# Antibody Fv changes at the surface of a RelE family toxin

The target is a type II toxin-antitoxin system RelE family toxin from Actinomycetes.

Target sequence: MSRFELVRSTTFDKRIRQLDRQVQRRVLVALYELVQLPDPTARLKPLRHSKAGLWRLRVGDYRVIVSVQNSELTVIAIDVGHRSNIYD

Starting Fv: VH: QVQLVESGGGVVQPGRSLRLSCAASGFTISSYWMHWVRQAPGKGLEWVAVMYNDGGSADYVDSVKGRFTISRDNSKNTLYLQMNRLRAEDTAVYYCARPSYPGGRLRRFGSDFDMDVWGQGTTVTVSS VL: DIQMTQSPSSLSASVGDRVTITCRASQGISNYLGWYQQKPGKAPKRLIYASSKLQSGVPSRFSGSGSGTEFTLTISSVQPEDFVTYYCLQGFFFEGTFGGGTKVEIK

Structure prediction before any mutation:
């Protein structure tokens, strides 16, 4: 059974550490559960415009931007932020 | 071949400072989340600090915040722990430790806290 | 903050006994728990990672189980070199938390 690995970018790591610890935990749990799926994109919404080719994961009021590398069986967490910041 | 060697421990009075060093060989220290872990005499292990691989970010256990500073010198492949305003309860063997994988890389079966490389420790004794 | 409660704090066993050590996390940590062995005067050594994966070179008498909040280290038949101290470590988040330790004593 195919299994994905989670890789985190430097940007993601910096931004997640700025969040409340409870939110940090919820985001990390969601990402770990995501990579347990045979197809991680089942829980993801594709992004449009300048971020076409990337995906987002909803975690309450927060959004995690990810890249799914099917050939490498890897999900890359690229960024995280409050949903209200996606328009700035 | 992969090795961590701590140094700089000693006996000091309360209120004084010490700087611990952790020399790394066989890997590039700046690629990893590097940790300090301590163990008071007759007590269990306590995580103390982590330095991230982003050039300056760090986190600390609450009891040392504001007193301890973790840092590194990439040209010397060496991690440091600057310990100021030392207290009797800081008496411990201090270990540096490295996880299995470089920072920013988290496998579903591994984490940046799965410390598989440890030094032999350096002893800090804080007494009057 | 995540608390790790390790039990028992000590136990006595004879060579050949089955030994079980438990860690409970105050919050769910998935399978992000490691088990470490520490001999007196030595640095810790990792036995188990990801709650149940045996580190290369560790004898098969060691096994780990559990997920979420309850985790167990089992030694199926304790050997003389196993009468040392064991720790769990949660590594779920940007903080590490060790359990309080379990000293396994002969007899």
């Amino acid at each position: 059974m195919s299994r994905f690995e989670l890789v985190r970018s430097t940007t993601f790591d910096k931004r997640i550490r700025q969040l409340d610890r409870q939110v940090q935990r919820r985001v990390l749990v969601a990402l770990y559960e995501l990579v347990q799926l045979p197809d991680p994109t089942a829980r993801l919404k594709p992004l449009r415009h300048s971020k076409a080719g990337l995906w987002r994961l909803r975690v309450g009021d927060y959004r995690v931007i990810v890249s799914v590398q099917n050939s490498e069986l890897t999900v890359i967490a690229i960024d995280v932020g409050h949903r209200s910041n996606i328009y700035d | 071949q992969v090795q961590l060697v701590e140094s700089g421990g000693g006996v000091v009075q309360p209120g004084r400072s010490l700087r611990l060093s952790c020399a790394a060989s066989g890997f590039t220290i700046s690629s990893y989340w590097m940790h300090w872990v301590r163990q008071a005499p007759g007590k269990g292990l306590e995580w103390v600090a982590v330095m991230y691989n982003d050039g300056g970010s760090a986190d600390y256990v609450d009891s040392v915040k504001g007193r301890f500073t973790i840092s590194r010198d990439n040209s010397k492949n060496t991690l440091y722990l600057q310990m100021n305003r030392l207290r009797a309860e800081d008496t411990a063997v201090y270990y540096c430790a490295r996880p299995s994988y470089p920072g920013g890389r988290l496998r579903r079966f591994g984490s940046d806290f799965d410390m598989d490389v440890w030094g032999q420790g350096t002893t800090v004794t804080v007494s009057s | 903050d995540i608390q790790m409660t390790q039990s028992p704090s000590s136990l006595s066993a004879s060579v050949g006994d089955r030994v079980t050590i438990t860690c409970r996390a105050s919050q769910g940590i998935s399978n992000y728990l490691g088990w470490y062995q520490q001999k007196p005067g030595k640095a810790p050594k990792r036995l188990i990672y990801a709650s149940s994966k045996l580190q290369s070179g560790v004898p098969s008498r060691f096994s780990g189980s559990g997920s979420g909040t309850e985790f167990t280290l089992t030694i199926s038949s304790v050997q003389p070199e196993d009468f040392v101290t064991y720790y769990c470590l949660q590594g779920f988040f940007f903080e590490g938390t060790f359990g309080g330790g379990t000293k396994v004593e002969i007899k």

All structures and binding outcomes described here are computational predictions, not experimental measurements.

## Round 1: HC Arg107→Gln + HC Asp112→Glu + LC Ser30→Gly

HC and LC mark the binder's heavy and light chains, each numbered sequentially; unprefixed residues are the target's. Initially, HC Arg107 grazes Leu6, while HC Asp112 and LC Ser30 make no lasting contact. The predicted outcome is improved binding, and this design becomes the reference, the best so far, on which further changes are made.

HC Gln107 pairs backbones with Arg8, HC Glu112 forms a salt bridge to it, and LC Gly30 brushes Tyr32. Neighbouring backbone hydrogen bonds appear to Leu6 and Thr10, suggesting that CDR-H3 now lies along the target's strand.

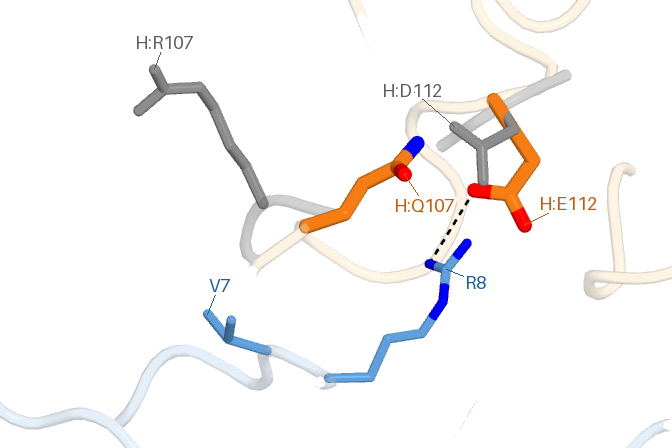
HC Arg107→Gln + HC Asp112→Glu near Val7 and Arg8, with the old binder overlaid on the new pose (old side chains gray, new orange, target blue). Here and below, any dashes link polar atoms that lie close in one sampled model; the text goes by what most predictions agree on, which may be fewer bonds.

## Round 2: HC Arg108→Tyr + HC Phe109→Tyr + LC Asn31→Leu

HC Arg108 makes a backbone hydrogen bond to Arg8, HC Phe109 fills a largely hydrophobic patch including Leu6, Phe12 and Leu28, and LC Asn31 rests on Tyr32. With these changes, the modelled complex is much weaker.

HC Tyr108 and LC Leu31 make only glancing contact, HC Tyr109 covers less of the patch, and backbone pairing with Leu6 and Thr10 disappears. A displaced loop is the likely cause.

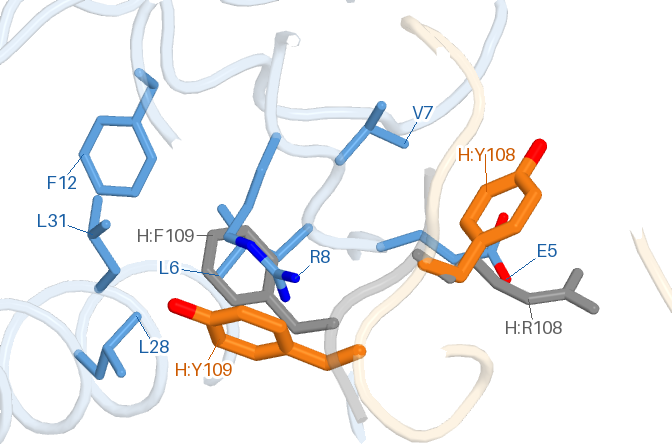
HC Arg108→Tyr + HC Phe109→Tyr beside Leu6, Arg8 and Leu28.

## Round 3: HC Arg108→Met + HC Phe109→Leu

The same HC pair, holding Arg8 and the hydrophobic patch, becomes aliphatic. Relative to the reference, this weakens the predicted association.

Both backbone bonds survive, but HC Leu109 reaches only Leu6 and Arg8, probably giving up packing with no polar bond in return.

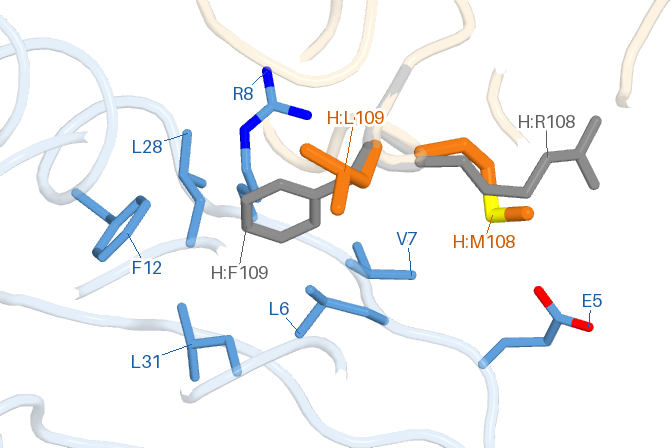
HC Arg108→Met + HC Phe109→Leu beside Leu6, Arg8 and Phe12.

## Round 4: HC Tyr52→Trp

In CDR-H2, HC Tyr52 lies against Arg17 on a target helix. With tryptophan, the computed outcome is an improvement, and the change is kept.

HC Trp52 covers Asp13 as well as Arg17, so its larger ring plausibly helps by spanning a helical turn.

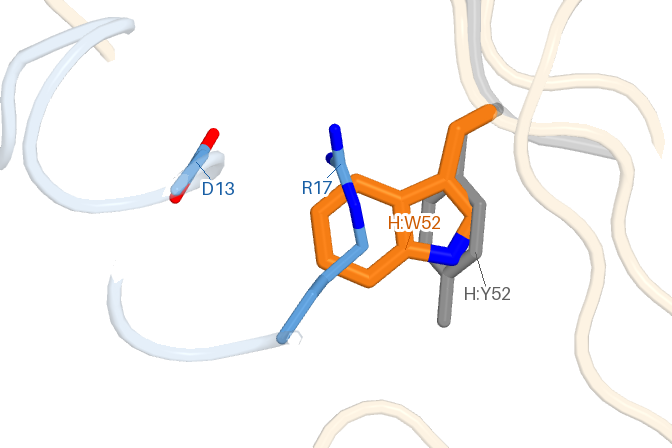
HC Tyr52→Trp beside Asp13 and Arg17.

## Round 5: HC Ser57→Asp + HC Phe109→His

HC Ser57 hydrogen-bonds to Arg17, and HC Phe109 occupies the hydrophobic patch. When both are replaced, the predicted complex is tighter, giving a new reference.

HC Asp57 forms a salt bridge with Arg17. HC His109 packs less widely, but keeps the Leu6 backbone bond and adds a hydrogen bond to Arg8. Either polar gain could be responsible.

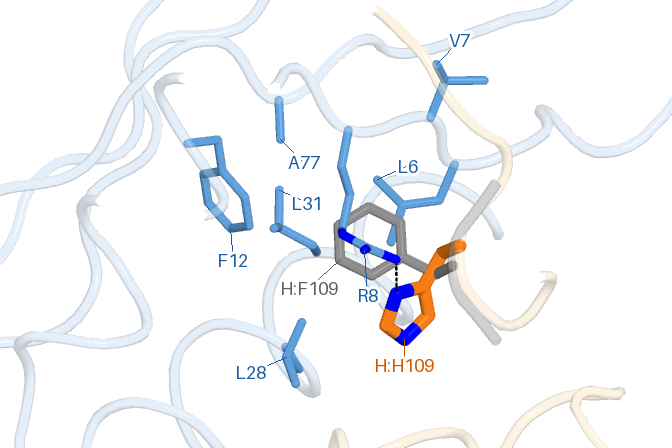
HC Phe109→His among Leu6, Arg8, Phe12 and Leu28.

## Round 6: HC Gly104→Phe + HC Arg105→Lys + HC Arg108→Tyr

HC Gly104 skims Thr10, HC Arg105 pairs with its backbone, and HC Arg108 now forms a salt bridge with Glu5. Against the reference, the changes greatly weaken the modelled association.

All three new residues scarcely reach the target. Losing the Glu5 bridge and backbone pairing at Arg8 and Thr10 probably explains the decline.

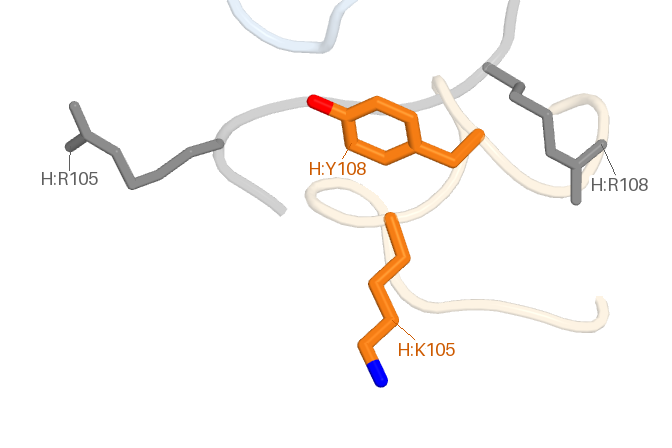
HC Arg105→Lys + HC Arg108→Tyr, with the old binder overlaid on the new pose and no target residue near enough to draw.

## Round 7: HC His109→Glu

HC His109 touches Leu6, Arg8 and Leu28. With glutamate, the outcome is a large decline in predicted binding.

HC Glu109 keeps the backbone bond and gains a salt bridge to Arg8, but no longer packs against Arg8 or Leu28. The bridge may not repay the cost of stripping water from a carboxylate beside hydrophobic residues.

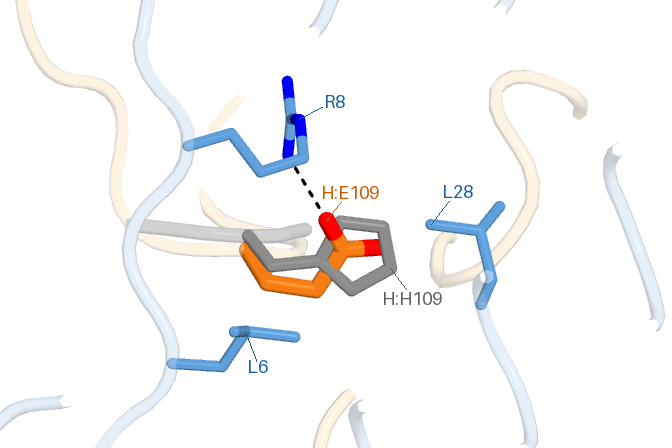
HC His109→Glu beside Leu6, Arg8 and Leu28.

## Round 8: HC Arg105→His + HC Leu106→Gly

HC Arg105 pairs with Thr10, while HC Leu106 covers Val7, Ser9 and Ile76. Once both change, the computed complex is far weaker.

HC His105 only grazes Val7, HC Gly106 loses steady contact, and backbone pairing with Leu6, Arg8 and Thr10 vanishes. Glycine's flexibility and missing side chain may loosen the loop, although its effect is not isolated.

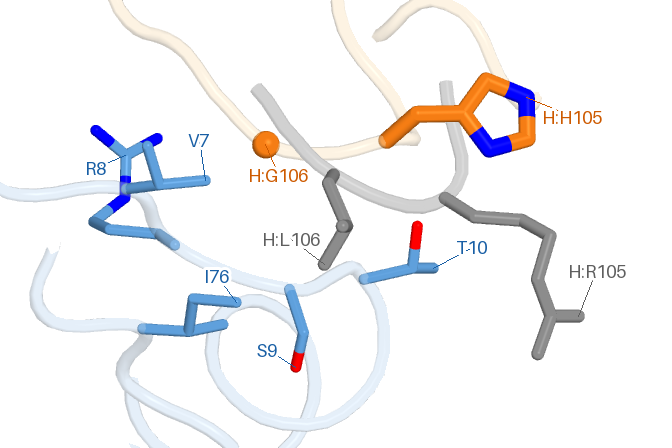
HC Arg105→His + HC Leu106→Gly near Val7, Ser9, Thr10 and Ile76.

## Round 9: HC Arg105→Ser + LC Phe92→Asp

HC Arg105 holds the Thr10 backbone, and LC Phe92 in CDR-L3 lies against Leu28, Val29 and Tyr32. Relative to the reference, the pair strengthens the predicted association and is carried forward.

HC Ser105 keeps the pairing and adds a hydrogen bond to Thr10. LC Asp92 forms a salt bridge with Arg25 and hydrogen-bonds to Tyr32, which HC His109 now also bonds. This helix face seems to welcome polar partners, though either change may contribute.

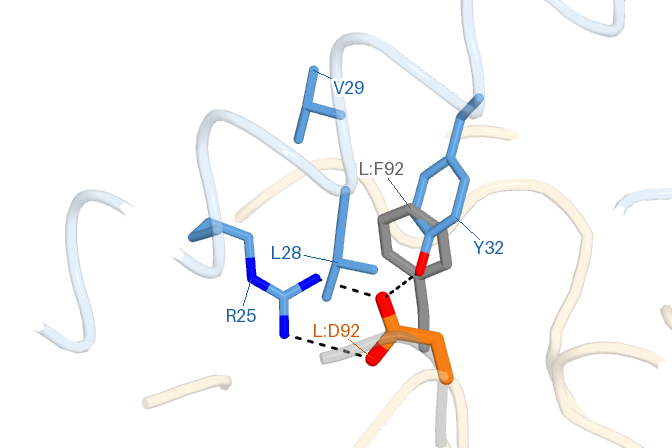
LC Phe92→Asp beside Arg25, Leu28, Val29 and Tyr32.

## Round 10: HC His109→Phe + HC Glu112→Asp

HC His109 hydrogen-bonds to Arg8 and Tyr32, and HC Glu112 pairs its charge with Arg8. Restoring the starting residues brings a decline in modelled binding.

HC Asp112 retains the salt bridge, and HC Phe109 packs more broadly but cannot make histidine's side-chain hydrogen bonds. Those may be worth more than the added packing.

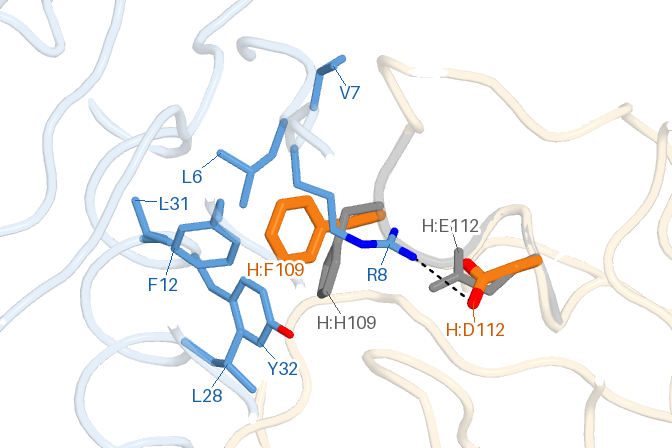
HC His109→Phe + HC Glu112→Asp near Arg8, Phe12 and Tyr32.

## Round 11: LC Glu95→Pro

LC Glu95 forms a salt bridge with Arg21. When proline is introduced, the complex is predicted to be much weaker.

The variant cannot be placed reliably on the target, so its contacts are unknown. Proline removes the charge and may also distort CDR-L3.

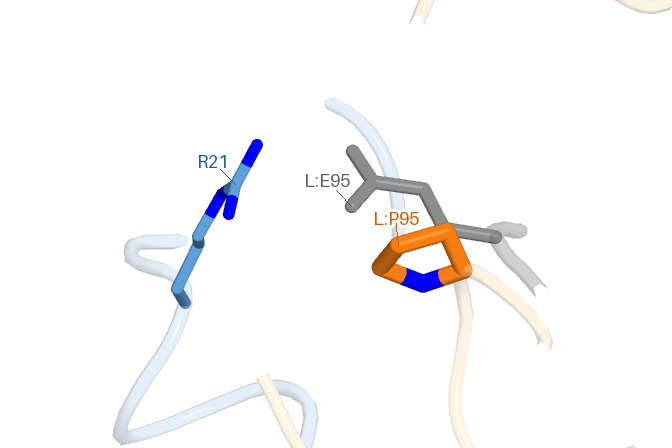
LC Glu95→Pro near Arg21, with the variant overlaid on the earlier design's pose.

## Round 12: HC His109→Trp + LC Asp92→Val

HC His109 and LC Asp92 both bond to Tyr32, and engage Arg8 and Arg25 respectively. Compared with the reference, their replacement sharply weakens the computed association.

HC Trp109 reaches Phe12 and Leu31, and LC Val92 meets Leu28. This packing apparently cannot replace the lost polar network.

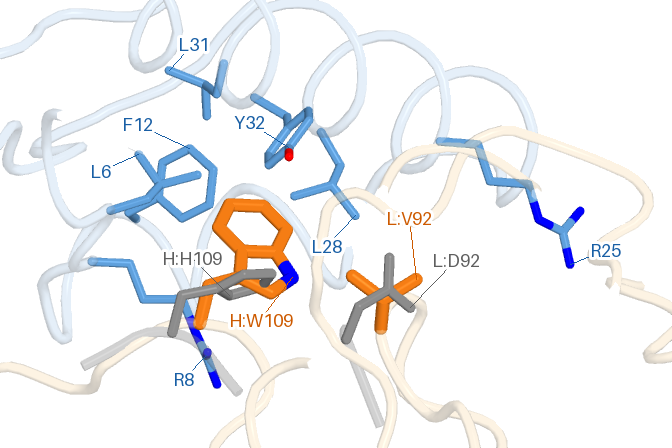
HC His109→Trp + LC Asp92→Val among Arg8, Arg25, Leu28 and Tyr32.

## Round 13: HC Ser105→Asp + HC His109→Phe

HC Ser105 bonds to Thr10, and HC His109 links Arg8 and Tyr32. The predicted outcome of changing both is a decline.

HC Asp105 keeps only the backbone pairing, and HC Phe109 again trades hydrogen bonds for wider packing. As in round 10, LC Asp92 loses its backbone bond to Tyr32, hinting that these positions cooperate.

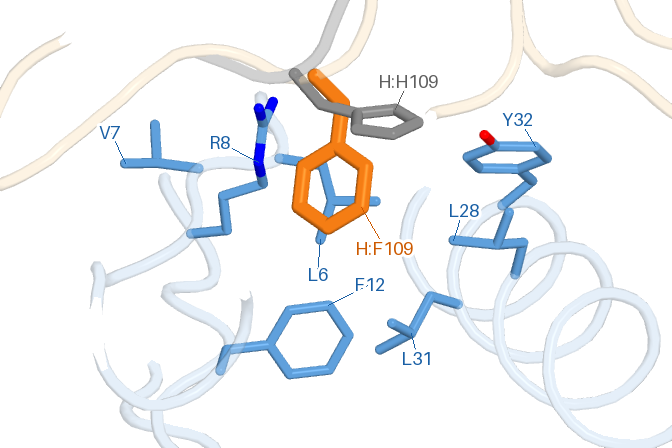
HC His109→Phe beside Arg8, Phe12, Leu28 and Tyr32.

## Round 14: HC Glu112→Ile + LC Phe93→Val

HC Glu112 bridges to Arg8, and LC Phe93 spans Ile16 and Leu28. With both replaced, the modelled complex is far weaker.

HC Ile112 finds no stable partner, LC Val93 retains only Leu28, and HC His109 loses its backbone bond to Leu6. Lost charge pairing and reduced packing could both matter.

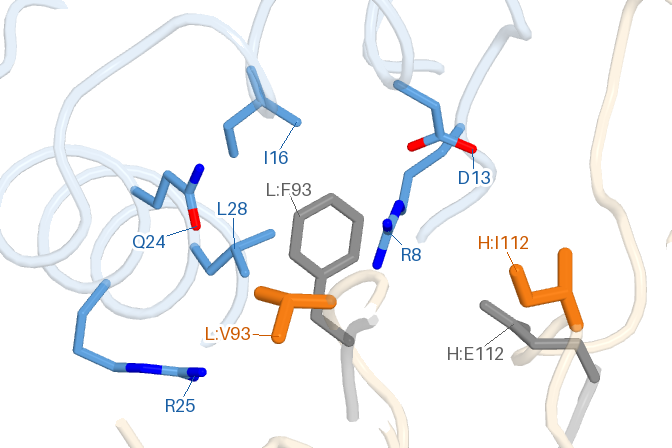
HC Glu112→Ile + LC Phe93→Val near Arg8, Ile16 and Leu28.

## Round 15: HC His109→Tyr + LC Gln27→Trp

HC His109 bonds to Arg8 and Tyr32, while LC Gln27 leans on Arg25. Relative to the reference, the changes greatly weaken the predicted association.

LC Trp27 adds contact with Val29, but HC Tyr109 makes neither of histidine's side-chain bonds, and LC Asp92 stops bonding to Tyr32. The larger ring at HC 109 may disrupt this network.

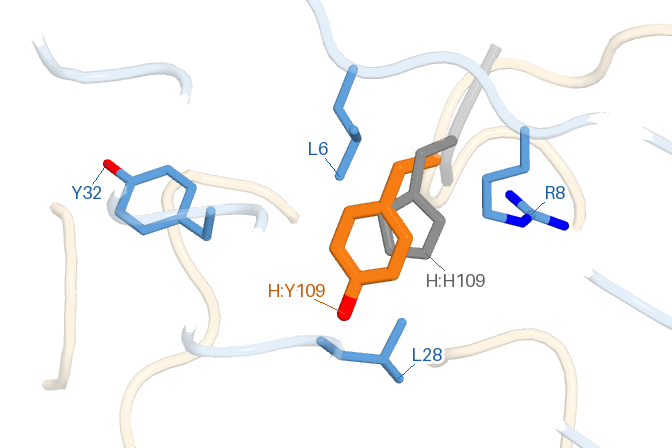
HC His109→Tyr beside Leu6, Arg8, Leu28 and Tyr32.

## Round 16: HC Gln107→Arg + HC His109→Phe + LC Asp92→Phe

HC Gln107 lies along Arg8, while HC His109 and LC Asp92 share Tyr32. Reverting all three produces a large decline in computed binding.

HC Arg107 gains a salt bridge to Asp13 but brings positive charge close to Arg8. The phenylalanines forfeit the polar links to Arg25 and Tyr32, probably compounding that repulsion.

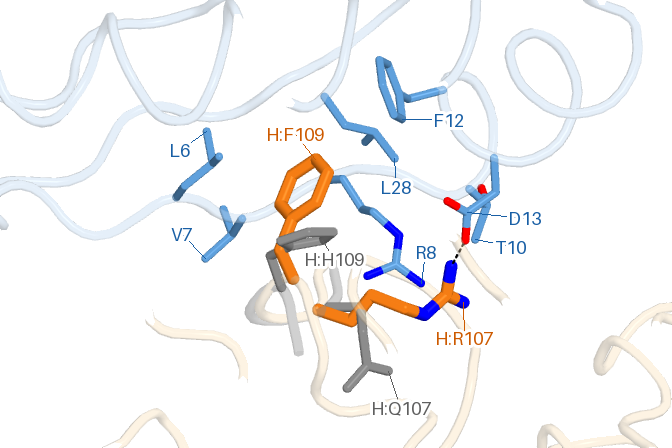
HC Gln107→Arg + HC His109→Phe near Leu6, Arg8 and Asp13.

## Round 17: HC Trp33→Tyr + HC Asp54→Ile + LC Ile29→Phe

HC Asp54 forms a salt bridge with Lys14; HC Trp33 skims Arg8, and LC Ile29 brushes Arg25 and Tyr32. When all three change, the predicted complex is much weaker.

LC Phe29 gains packing on Leu28, Val29 and Tyr32, but HC Tyr33 and HC Ile54 hardly engage. CDR-H2 loses that Lys14 bridge and contacts with Asp13 and Arg17, which likely outweighs the gain.

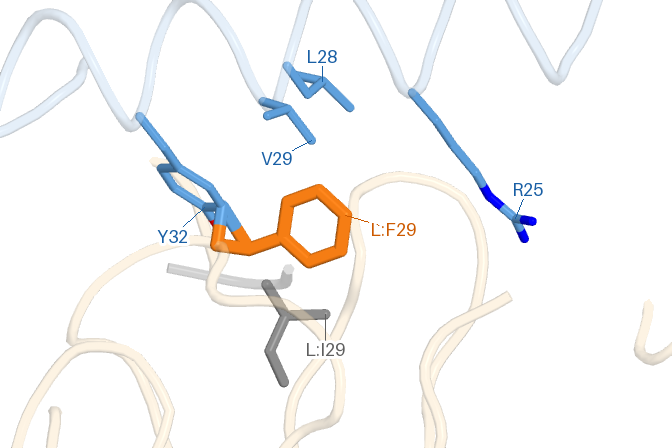
LC Ile29→Phe beside Arg25, Leu28, Val29 and Tyr32.

## Round 18: HC Leu106→Met

HC Leu106 rests on Val7 and Ser9. Methionine leaves the modelled association about the same, so the reference keeps leucine.

HC Met106 preserves both contacts and reaches Ile76, suggesting that either hydrophobic side chain suffices.

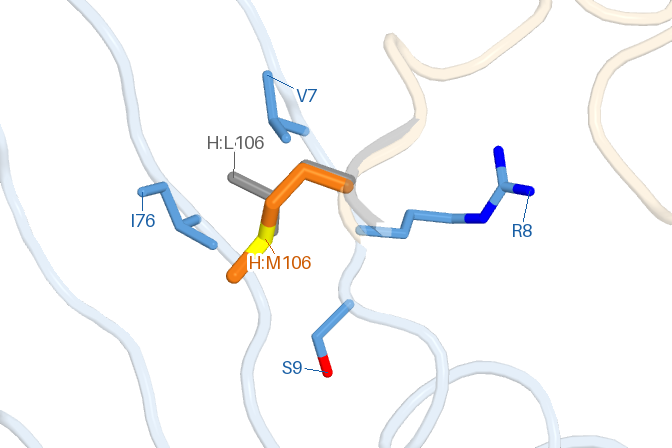
HC Leu106→Met beside Val7, Ser9 and Ile76.

## The resulting design and what the predictions favor

The best design comes from round 9 and is predicted to bind far better than the start. It carries HC Tyr52→Trp + HC Ser57→Asp + HC Arg105→Ser + HC Arg107→Gln + HC Phe109→His + HC Asp112→Glu + LC Ser30→Gly + LC Phe92→Asp.

Final Fv: VH: QVQLVESGGGVVQPGRSLRLSCAASGFTISSYWMHWVRQAPGKGLEWVAVMWNDGGDADYVDSVKGRFTISRDNSKNTLYLQMNRLRAEDTAVYYCARPSYPGGSLQRHGSEFDMDVWGQGTTVTVSS VL: DIQMTQSPSSLSASVGDRVTITCRASQGIGNYLGWYQQKPGKAPKRLIYASSKLQSGVPSRFSGSGSGTEFTLTISSVQPEDFVTYYCLQGDFFEGTFGGGTKVEIK

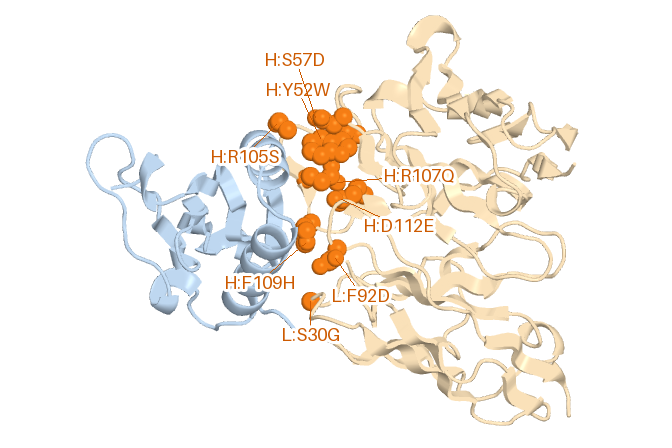
The final complex, with the target pale blue, the binder pale orange and side chains that differ from the start as orange spheres.

The predictions favor a CDR-H3 that pairs backbones with Thr10, Arg8 and Leu6, here through HC Ser105, HC Gln107 and HC His109, with a hydrophobic side chain at HC 106. At HC 109, a compact ring able to hydrogen-bond appears best, although only its comparison with glutamate is isolated.

They also favor acidic partners for the target's basic residues: HC Glu112 for Arg8, HC Asp54 and HC Asp57 for Lys14 and Arg17, LC Glu95 for Arg21, and LC Asp92 for Arg25. Aromatic packing around Asp13, Ile16 and Arg17 comes from HC Trp52, LC Phe93 and LC Phe94.

They disfavor glutamate at HC 109, proline at LC 95, and combinations that break the backbone pairing or exchange salt bridges and the Tyr32 hydrogen bonds for hydrophobic bulk.